A single tryptophan lies at the centre of the binding site on the target, an antitoxin Xre-like helix-turn-helix domain-containing protein from Oceanithermus. Its indole ring offers a broad nonpolar face and one hydrogen-bond donor to the binder, a 120-residue nanobody. All structures and binding effects here are model predictions, and experiments might show otherwise.

Target sequence: MPLAHTGVFGPAPILPLRNRKKDYDARAIAEVLGIPLSTLAPILGVDSSTLSRNSATPKIRKRAAELERILRMLEELYGDLDYAVAWLKTPSTRWSEEGSLSAIELMAKEPWGMKLVYQTVANLYRGEPET

Starting nanobody: EVQLVESGGGLVQAGGSLRLSCAASGFTSSKDVRTWYRQAPGKEREWVAAILGSTLKVYADSVKGRFTISRDNSKNTVYLQMNSLKPEDTAVYYCNVFAKDSSGEFTNYWGQGTQVTVSS

A model of the two together, with the target as the first chain:
């Protein structure tokens, strides 16, 4: 009966990122993004051993909520969750000179990466010019 | 090989200003990522500001509105203008370059740091 947690969302959570108790679930997030936990861990501000043990800490919750907000804005802009994920995974000259770095990779490698990706997506979402 | 040299640190009164510089050599990409970090005694190193390419800038909440990152590609130098300095800004400030190495993998390069001390 998985349909109960895929219902209509207002300014709503992305339920596939969450467990049955509606807490963020790192394995679910990694699955939606199509990335290993070792890539997700630095995005959420922890090392991979910590993440595999416990994805419910306040620090992880805060970072997961920021990531969810990025995904919601992209989903609204571009049509669906799969498109939002594709946007984050597509290498772009926005993040590197030769277009070899994706938003996911930037977020995984730099502690400020999520803040920059958030700013970028929020500007796009509001219709503000970029460049 | 990339070498990074920070300068411009010193002792300053609270409310004062300093401008840090980070000159890079052996590397001239205008599109690399430059980040200022700082580390106070007994604390973990923390990011302060980053500039990606020429126009994308991001600041830690603790310095937003007071610090400005910029770069001059003709001098291969990144700057951190620090205004309204507070004693809690006291730290060694490090610059970092995130760029491709000779094997094509992104890596981080670090300078040796410059001390900033803000007296009350």
């Amino acid at each position: 009966m998985p349909l109960a947690h895929t219902g209509v969302f207002g300014p709503a959570p992305i339920l596939p990122l969450r467990n049955r108790k509606k807490d963020y679930d790192a394995r679910a997030i990694a699955e939606v993004l199509g990335i290993p936990l070792s890539t997700l861990a630095p995005i959420l501000g922890v090392d991979s051993s910590t993440l595999s043990r416990n994805s419910a800490t306040p620090k992880i919750r805060k970072r997961a909520a920021e990531l969810e907000r990025i995904l919601r804005m992209l989903e609204e802009l571009y049509g669906d969750l799969d498109y939002a994920v594709a946007w984050l995974k597509t290498p772009s000259t926005r993040w590197s000179e030769e277009g070899s770095l994706s938003a996911i990779e930037l977020m995984a490698k730099e502690p400020w990466g999520m803040k920059l990706v958030y700013q970028t997506v929020a500007n796009l979402y509001r219709g503000e010019p970029e460049t | 090989e990339v070498q990074l040299v920070e300068s411009g640190g010193g002792l300053v009164q609270a409310g004062g200003s300093l401008r840090l510089s980070c000159a890079a050599s052996g590397f001239t990409s205008s599109k690399d990522v430059r980040t200022w970090y700082r580390q106070a005694p007994g604390k973990e190193r923390e990011w302060v500001a980053a500039i990606l390419g020429s126009t994308l800038k991001v600041y830690a909440d603790s310095v937003k509105g007071r610090f400005t990152i910029s770069r001059d590609n003709s001098k291969n130098t990144v700057y951190l203008q620090m205004n309204s300095l507070k004693p809690e800004d006291t730290a060694v400030y490090y610059c970092n370059v995130f760029a491709k190495d000779s094997s094509g993998e992104f890596t981080n390069y670090w300078g040796q740091g410059t001390q900033v001390t803000v007296s009350s």

Numbering runs sequentially along each chain rather than by an antibody scheme, and every edit is to the binder. The target's central tryptophan, Trp112, is surrounded by binder Val33, Trp47, Ala50 and Val58, and hydrogen-bonds to binder Thr35. Nearby, binder Asp61 forms a salt bridge with target Lys115. This design is the first running best.

## Variant 1

As a result of L52I, V58P and F106W, predicted affinity decreases. Originally, CDR2 residue Leu52 rests against target Trp95 and Leu116, Val58 against target Trp112 and Lys115, and CDR3 residue Phe106 against target Leu101. The variant cannot be placed reliably on the target, and with three nonpolar contacts edited together, the cause is unresolved.

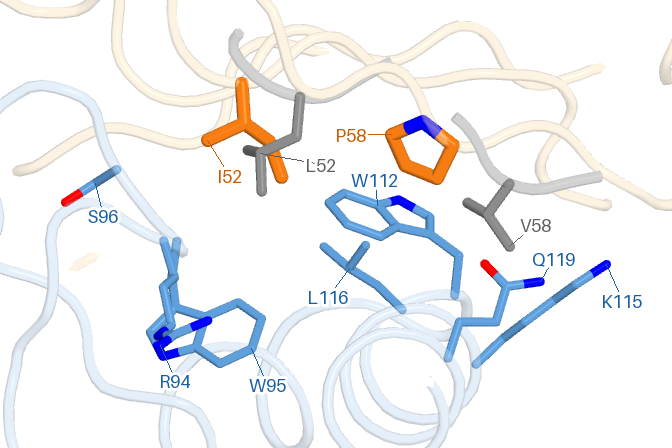
L52I and V58P near target Trp95, Trp112 and Lys115, with old side chains gray, new ones orange and target residues blue. Throughout, dashed lines are the polar contacts of just the one model drawn; the text follows the consensus of the predictions, so the two can differ.

## Variant 2

For S29F with F98W, the affinity prediction points down. Ser29 in CDR1 has no stable partner, while Phe98 in CDR3 lies against target Lys109 and Glu110. Both edits add bulk, but the new binding geometry is too uncertain to show whether crowding is responsible.

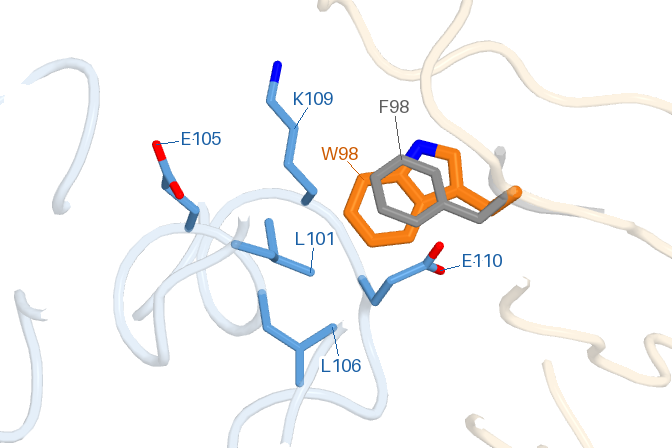
F98W beside target Leu101, Leu106, Lys109 and Glu110.

## Variant 3

Versus the running best, Y59R is predicted to bind worse. Tyr59 in CDR2 only grazes target Lys115, and the arginine's contacts cannot be established. So marginal a contact does little to explain the loss.

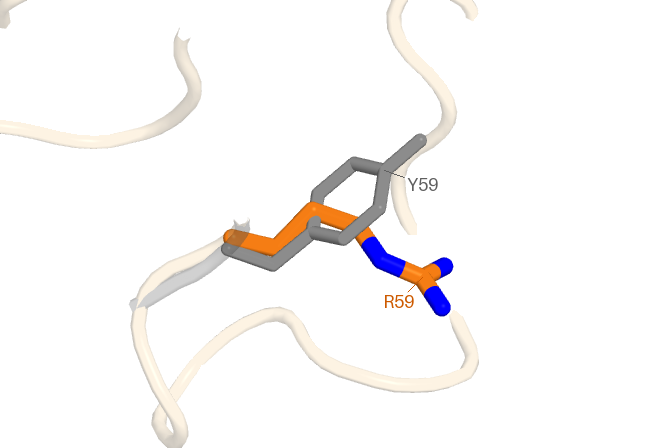
Y59R laid onto the earlier design's pose, with no target residue close enough to draw.

## Variant 4

As a result of L52I and F98Y, modelled affinity falls. Isoleucine moves the side-chain branch nearer the backbone where the binder meets target Trp95 and Leu116. Tyrosine adds a hydroxyl to the ring facing target Lys109 and Glu110. No dependable complex emerges, and this variant cannot separate the two effects.

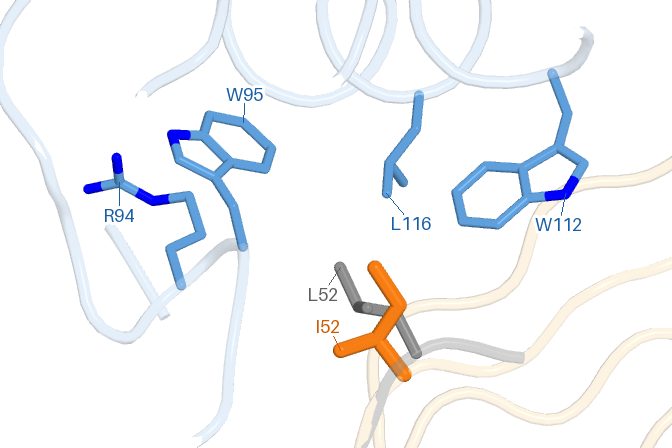
L52I among target Arg94, Trp95, Trp112 and Leu116.

## Variant 5

The combination L52F, T55I and F98Y registers a drop in predicted affinity. Alongside the tyrosine, it puts a rigid ring where leucine meets target Trp95 and Leu116, and removes the hydroxyl from binder Thr55, which brushes target Thr131. Where the new side chains settle is unclear.

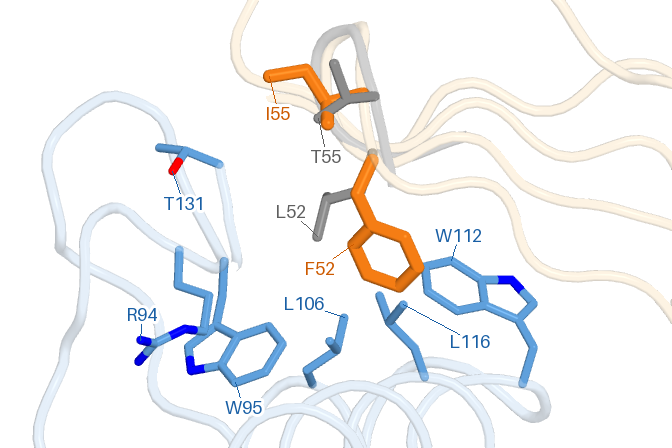
L52F and T55I laid onto the earlier pose, near target Trp95, Leu116 and Thr131.

## Variant 6

Against the running best, S29F with S102R is expected to bind worse. Neither serine, one in CDR1 and one in CDR3, holds a lasting contact with the target, and the variant's position is poorly defined. The contacts do not explain this result.

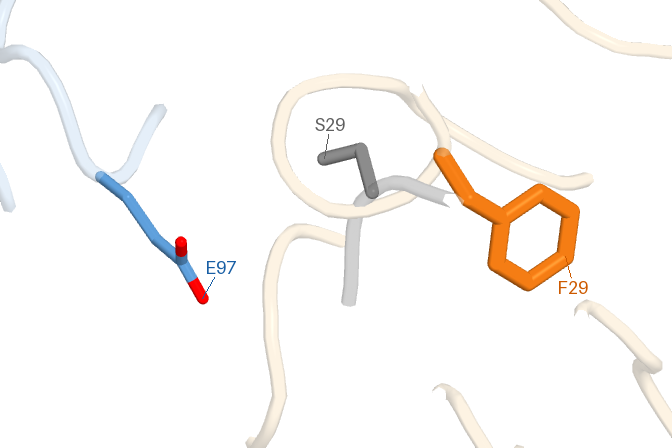
S29F beside target Glu97.

## Variant 7

As a result of A50W, computed affinity decreases. The methyl group of Ala50 in CDR2 sits directly against target Trp112. Although the variant yields no trustworthy arrangement, a reasonable inference is that a second indole competes for the space the target's own ring needs.

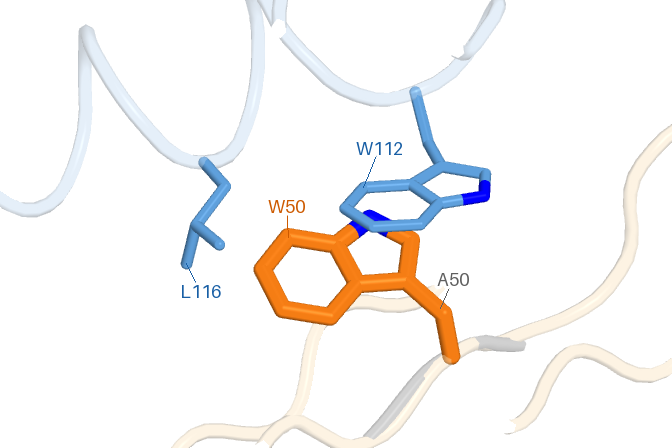
A50W laid onto the earlier pose, with target Trp112 and Leu116.

## Variant 8

For T107S with N108D, predicted affinity is down. In CDR3, Thr107 has no regular partner and Asn108 lightly touches target Glu110. Aspartate would bring a negative charge near that glutamate, so repulsion is plausible, but the edit is not isolated and its contacts are unknown.

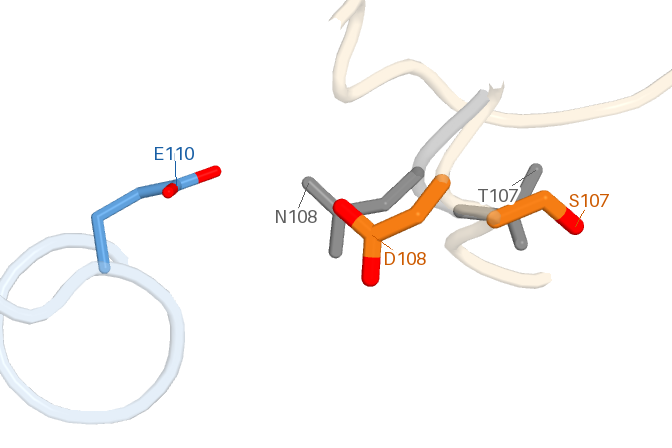
N108D and T107S laid onto the earlier pose, near target Glu110.

## Variant 9

Versus the running best, L52I, Y59L and K100I together bind worse in the model. They reshape the side chain facing target Trp95 and Leu116, remove a ring near target Lys115, and remove a CDR3 charge that just reaches target Ser100. The resulting interface is undetermined. All three variants containing L52I lose, though none tests it alone.

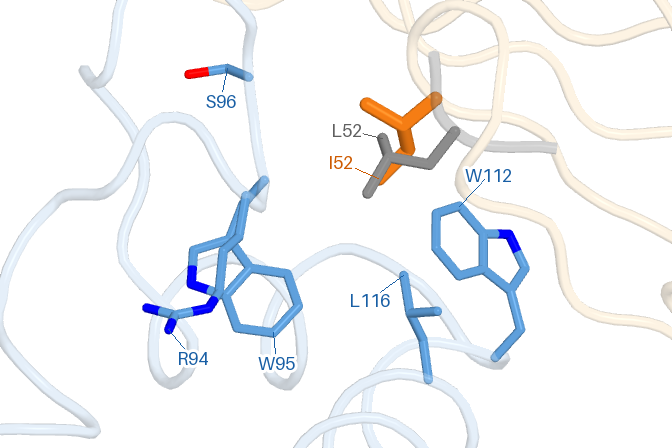
L52I with target Arg94, Trp95, Ser96, Trp112 and Leu116.

## Variant 10

As a result of S29Y, V58D and F98R, predicted affinity declines. Besides enlarging binder Ser29, the variant puts charges in place of Val58, against target Trp112 and Lys115, and Phe98, against target Lys109 and Glu110. Burying a carboxylate beside the indole may be costly, though no reliable structure confirms this.

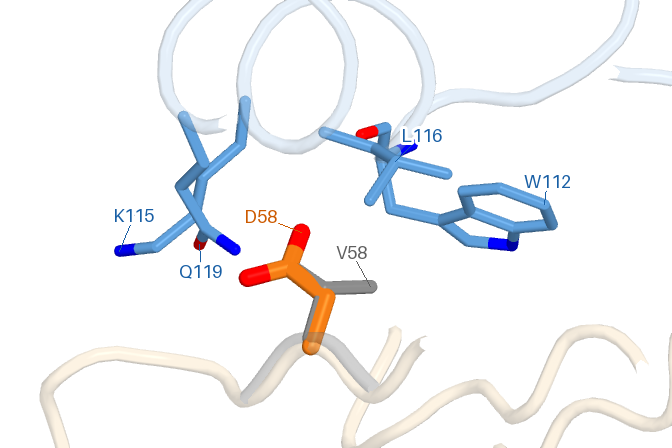
V58D laid onto the earlier pose, among target Trp112, Lys115, Leu116 and Gln119.

## Variant 11

With L56Y, F106R and N108W, the affinity prediction moves down. Large rings replace binder Leu56, which skims target Arg94 and Leu116, and Asn108, which skims target Glu110. Arginine seems a poorer partner than phenylalanine for nonpolar target Leu101, but the new contacts are uncertain and any of the edits could contribute.

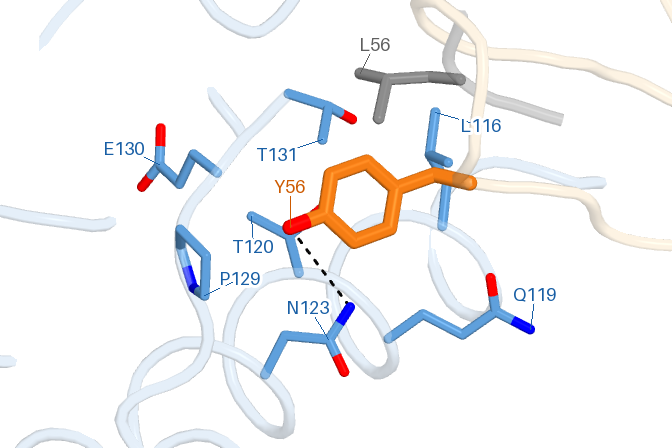
L56Y near target Leu116, Gln119, Thr120 and Asn123.

## Variant 12

Compared with the running best, Y59Q is predicted to bind worse. The original contact with target Lys115 is faint, and the variant has no well-defined placement. Since both charged arginine and neutral glutamine lose here, the tyrosine ring may help support the binder's own CDR2 conformation.

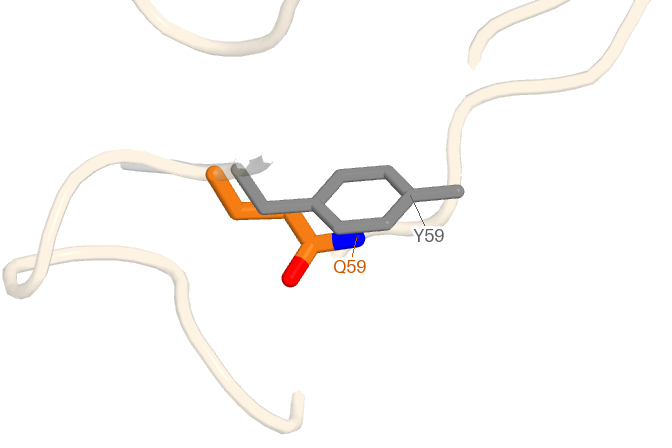
Y59Q, with no target residue near enough to draw.

## Variant 13

As a result of V58P, expected affinity decreases. Binder Val58 leans on target Trp112 and Lys115, whereas the proline's contacts cannot be resolved. Proline restricts the backbone and lacks an amide hydrogen, so it may distort this stretch of CDR2. The starting design remains the running best.

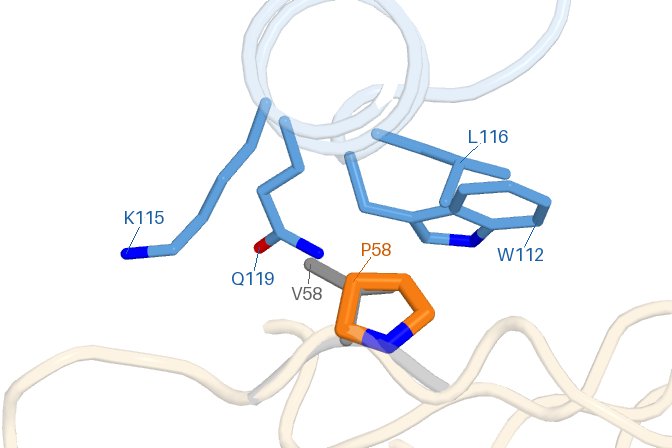
V58P laid onto the earlier pose, beside target Trp112, Lys115, Leu116 and Gln119.

## Variant 14

For L52K with T55N, the affinity prediction points up. Binder Lys52 keeps leucine's contacts with target Trp95 and Leu116 and also reaches target Arg94. Lysine can pack through its flexible hydrocarbon stem while leaving its charge exposed, which may suit this position. Binder Asn55 turns a glancing contact with target Thr131 into packing and a hydrogen bond.

Elsewhere, the hydrogen bond to target Trp112 passes from binder Thr35 to Tyr37, and binder Val58 leaves that ring. Binder Leu56 gains contact with target Gln119, and Asp61 a salt bridge with target Lys62. Neither edit can take sole credit, and both are carried forward.

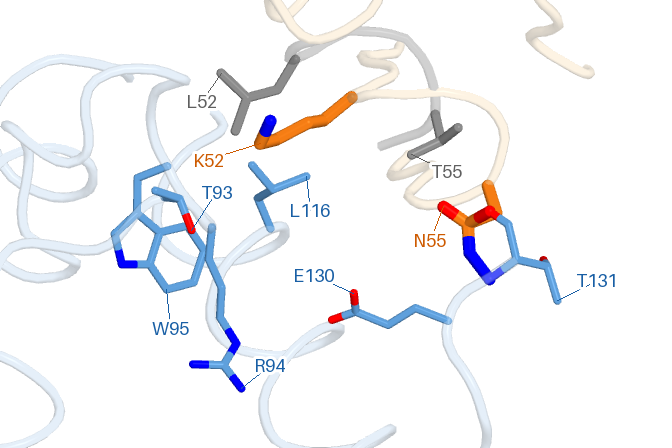
L52K and T55N near target Arg94, Trp95, Leu116 and Thr131.

## Variant 15

Versus the running best, F98Y is predicted to bind far better. In that design, binder Phe98 lies against target Leu106, Glu110 and Trp112. The tyrosine shows no persistent target contact, and binder Phe106 loses its contact with target Leu101, so the contacts do not explain the large gain.

The edit is isolated, however, and is carried forward. It also appears in variants 4 and 5, where the accompanying edits or the different background may mask its benefit. A losing combination does not rule out each of its members.

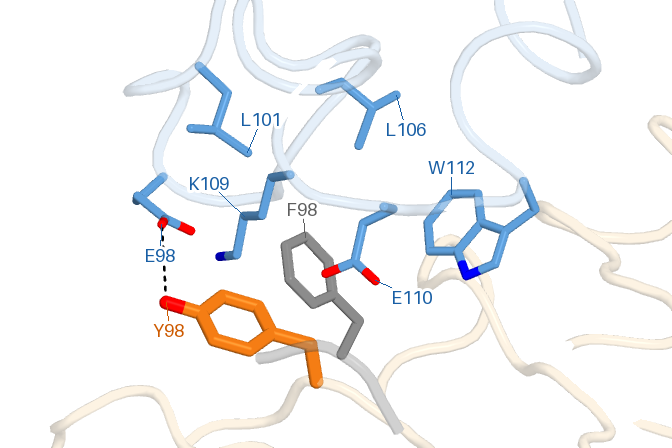
F98Y among target Leu101, Leu106, Glu110 and Trp112.

## Variant 16

As a result of V33I, S54D and L56T, predicted affinity increases. In CDR1, Val33 touches only target Trp112, while isoleucine, one carbon larger, also reaches target Trp95, Leu106 and Leu116, apparently filling a nonpolar hollow. In CDR2, Thr56 gives up leucine's contact with target Leu116, keeps target Gln119 and hydrogen-bonds to target Asn123, a sensible exchange beside two polar amides. Binder position 54 has no stable partner before or after.

Binder Lys31 gains packing with target Glu97, and Lys52 renews it with target Trp95. Binder Tyr37 loses contact with target Pro111, and Asp32 approaches the like charge of target Glu98. All three edits are carried forward, their separate contributions unknown.

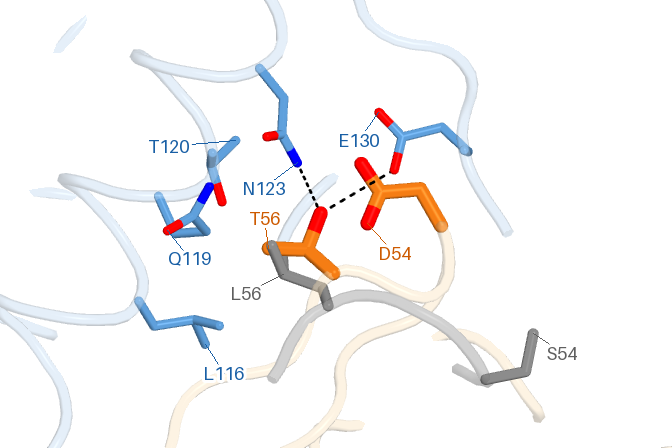
L56T and S54D near target Leu116, Gln119, Asn123 and Glu130.

## Variant 17

The combination K52P, Y59N and Y98F registers a fall in predicted affinity. Binder Lys52 spans target Trp95, Leu116 and Thr120, but the shorter proline keeps only Leu116. In the running best, binder Tyr98 now meets target Leu101, Leu106, Glu110 and Trp112, and phenylalanine loses Leu101. Binder position 59 grazes target Lys115 either way.

Binder Ile33 also loses target Trp95 and Leu116. The thinner nonpolar packing probably outweighs a new contact between binder Thr56 and target Leu116, and the separation of binder Asp32 from target Glu98. None of these edits is kept.

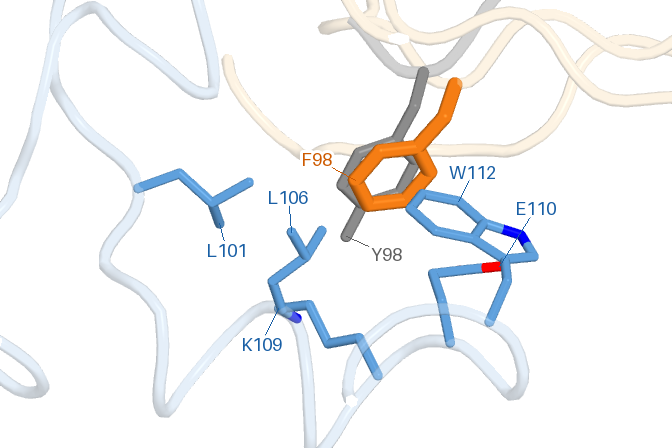
Y98F beside target Leu101, Leu106, Glu110 and Trp112.

## The final design

The best design overall is variant 16, carrying V33I, L52K, S54D, T55N, L56T and F98Y. It is predicted to bind far better than the starting nanobody, and its interface is modelled with confidence.

Final sequence: EVQLVESGGGLVQAGGSLRLSCAASGFTSSKDIRTWYRQAPGKEREWVAAIKGDNTKVYADSVKGRFTISRDNSKNTVYLQMNSLKPEDTAVYYCNVYAKDSSGEFTNYWGQGTQVTVSS

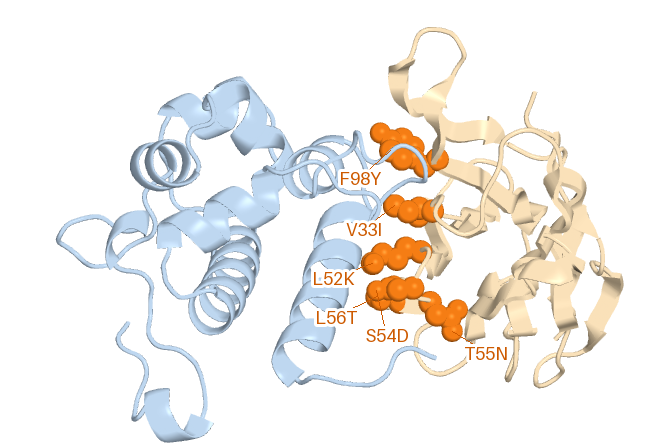
The whole final complex, with the target pale blue, the binder pale orange and side chains that differ from the start as orange spheres.

## What the target wants

The predictions favor a close-fitting enclosure for target Trp112, built from binder Ile33, Trp47, a small Ala50 and Tyr98, with a hydrogen bond from Tyr37. Tyrosine at 98 is the only improvement shown by a single edit. Alongside, the favored combinations place a long, flexible lysine at binder position 52, across target Trp95 and Leu116, and modest polar side chains at 55 and 56.

Around this core, binder Val58 and Asp61 engage target Lys115, and Phe106 covers target Leu101. Hydrogen bonds line the rim, from binder Ser29 and Asp32 to target Glu97, Thr56 to target Asn123, Lys100 to target Ser100, and Asn108 to target Glu110.

The predictions most clearly disfavor tryptophan at binder position 50, proline at 58, and arginine or glutamine at 59. With less certainty, because these edits appear only in combinations, they also weigh against isoleucine, phenylalanine or proline at 52, aspartate at 58 or 108, and arginine or tryptophan at 98 or 106.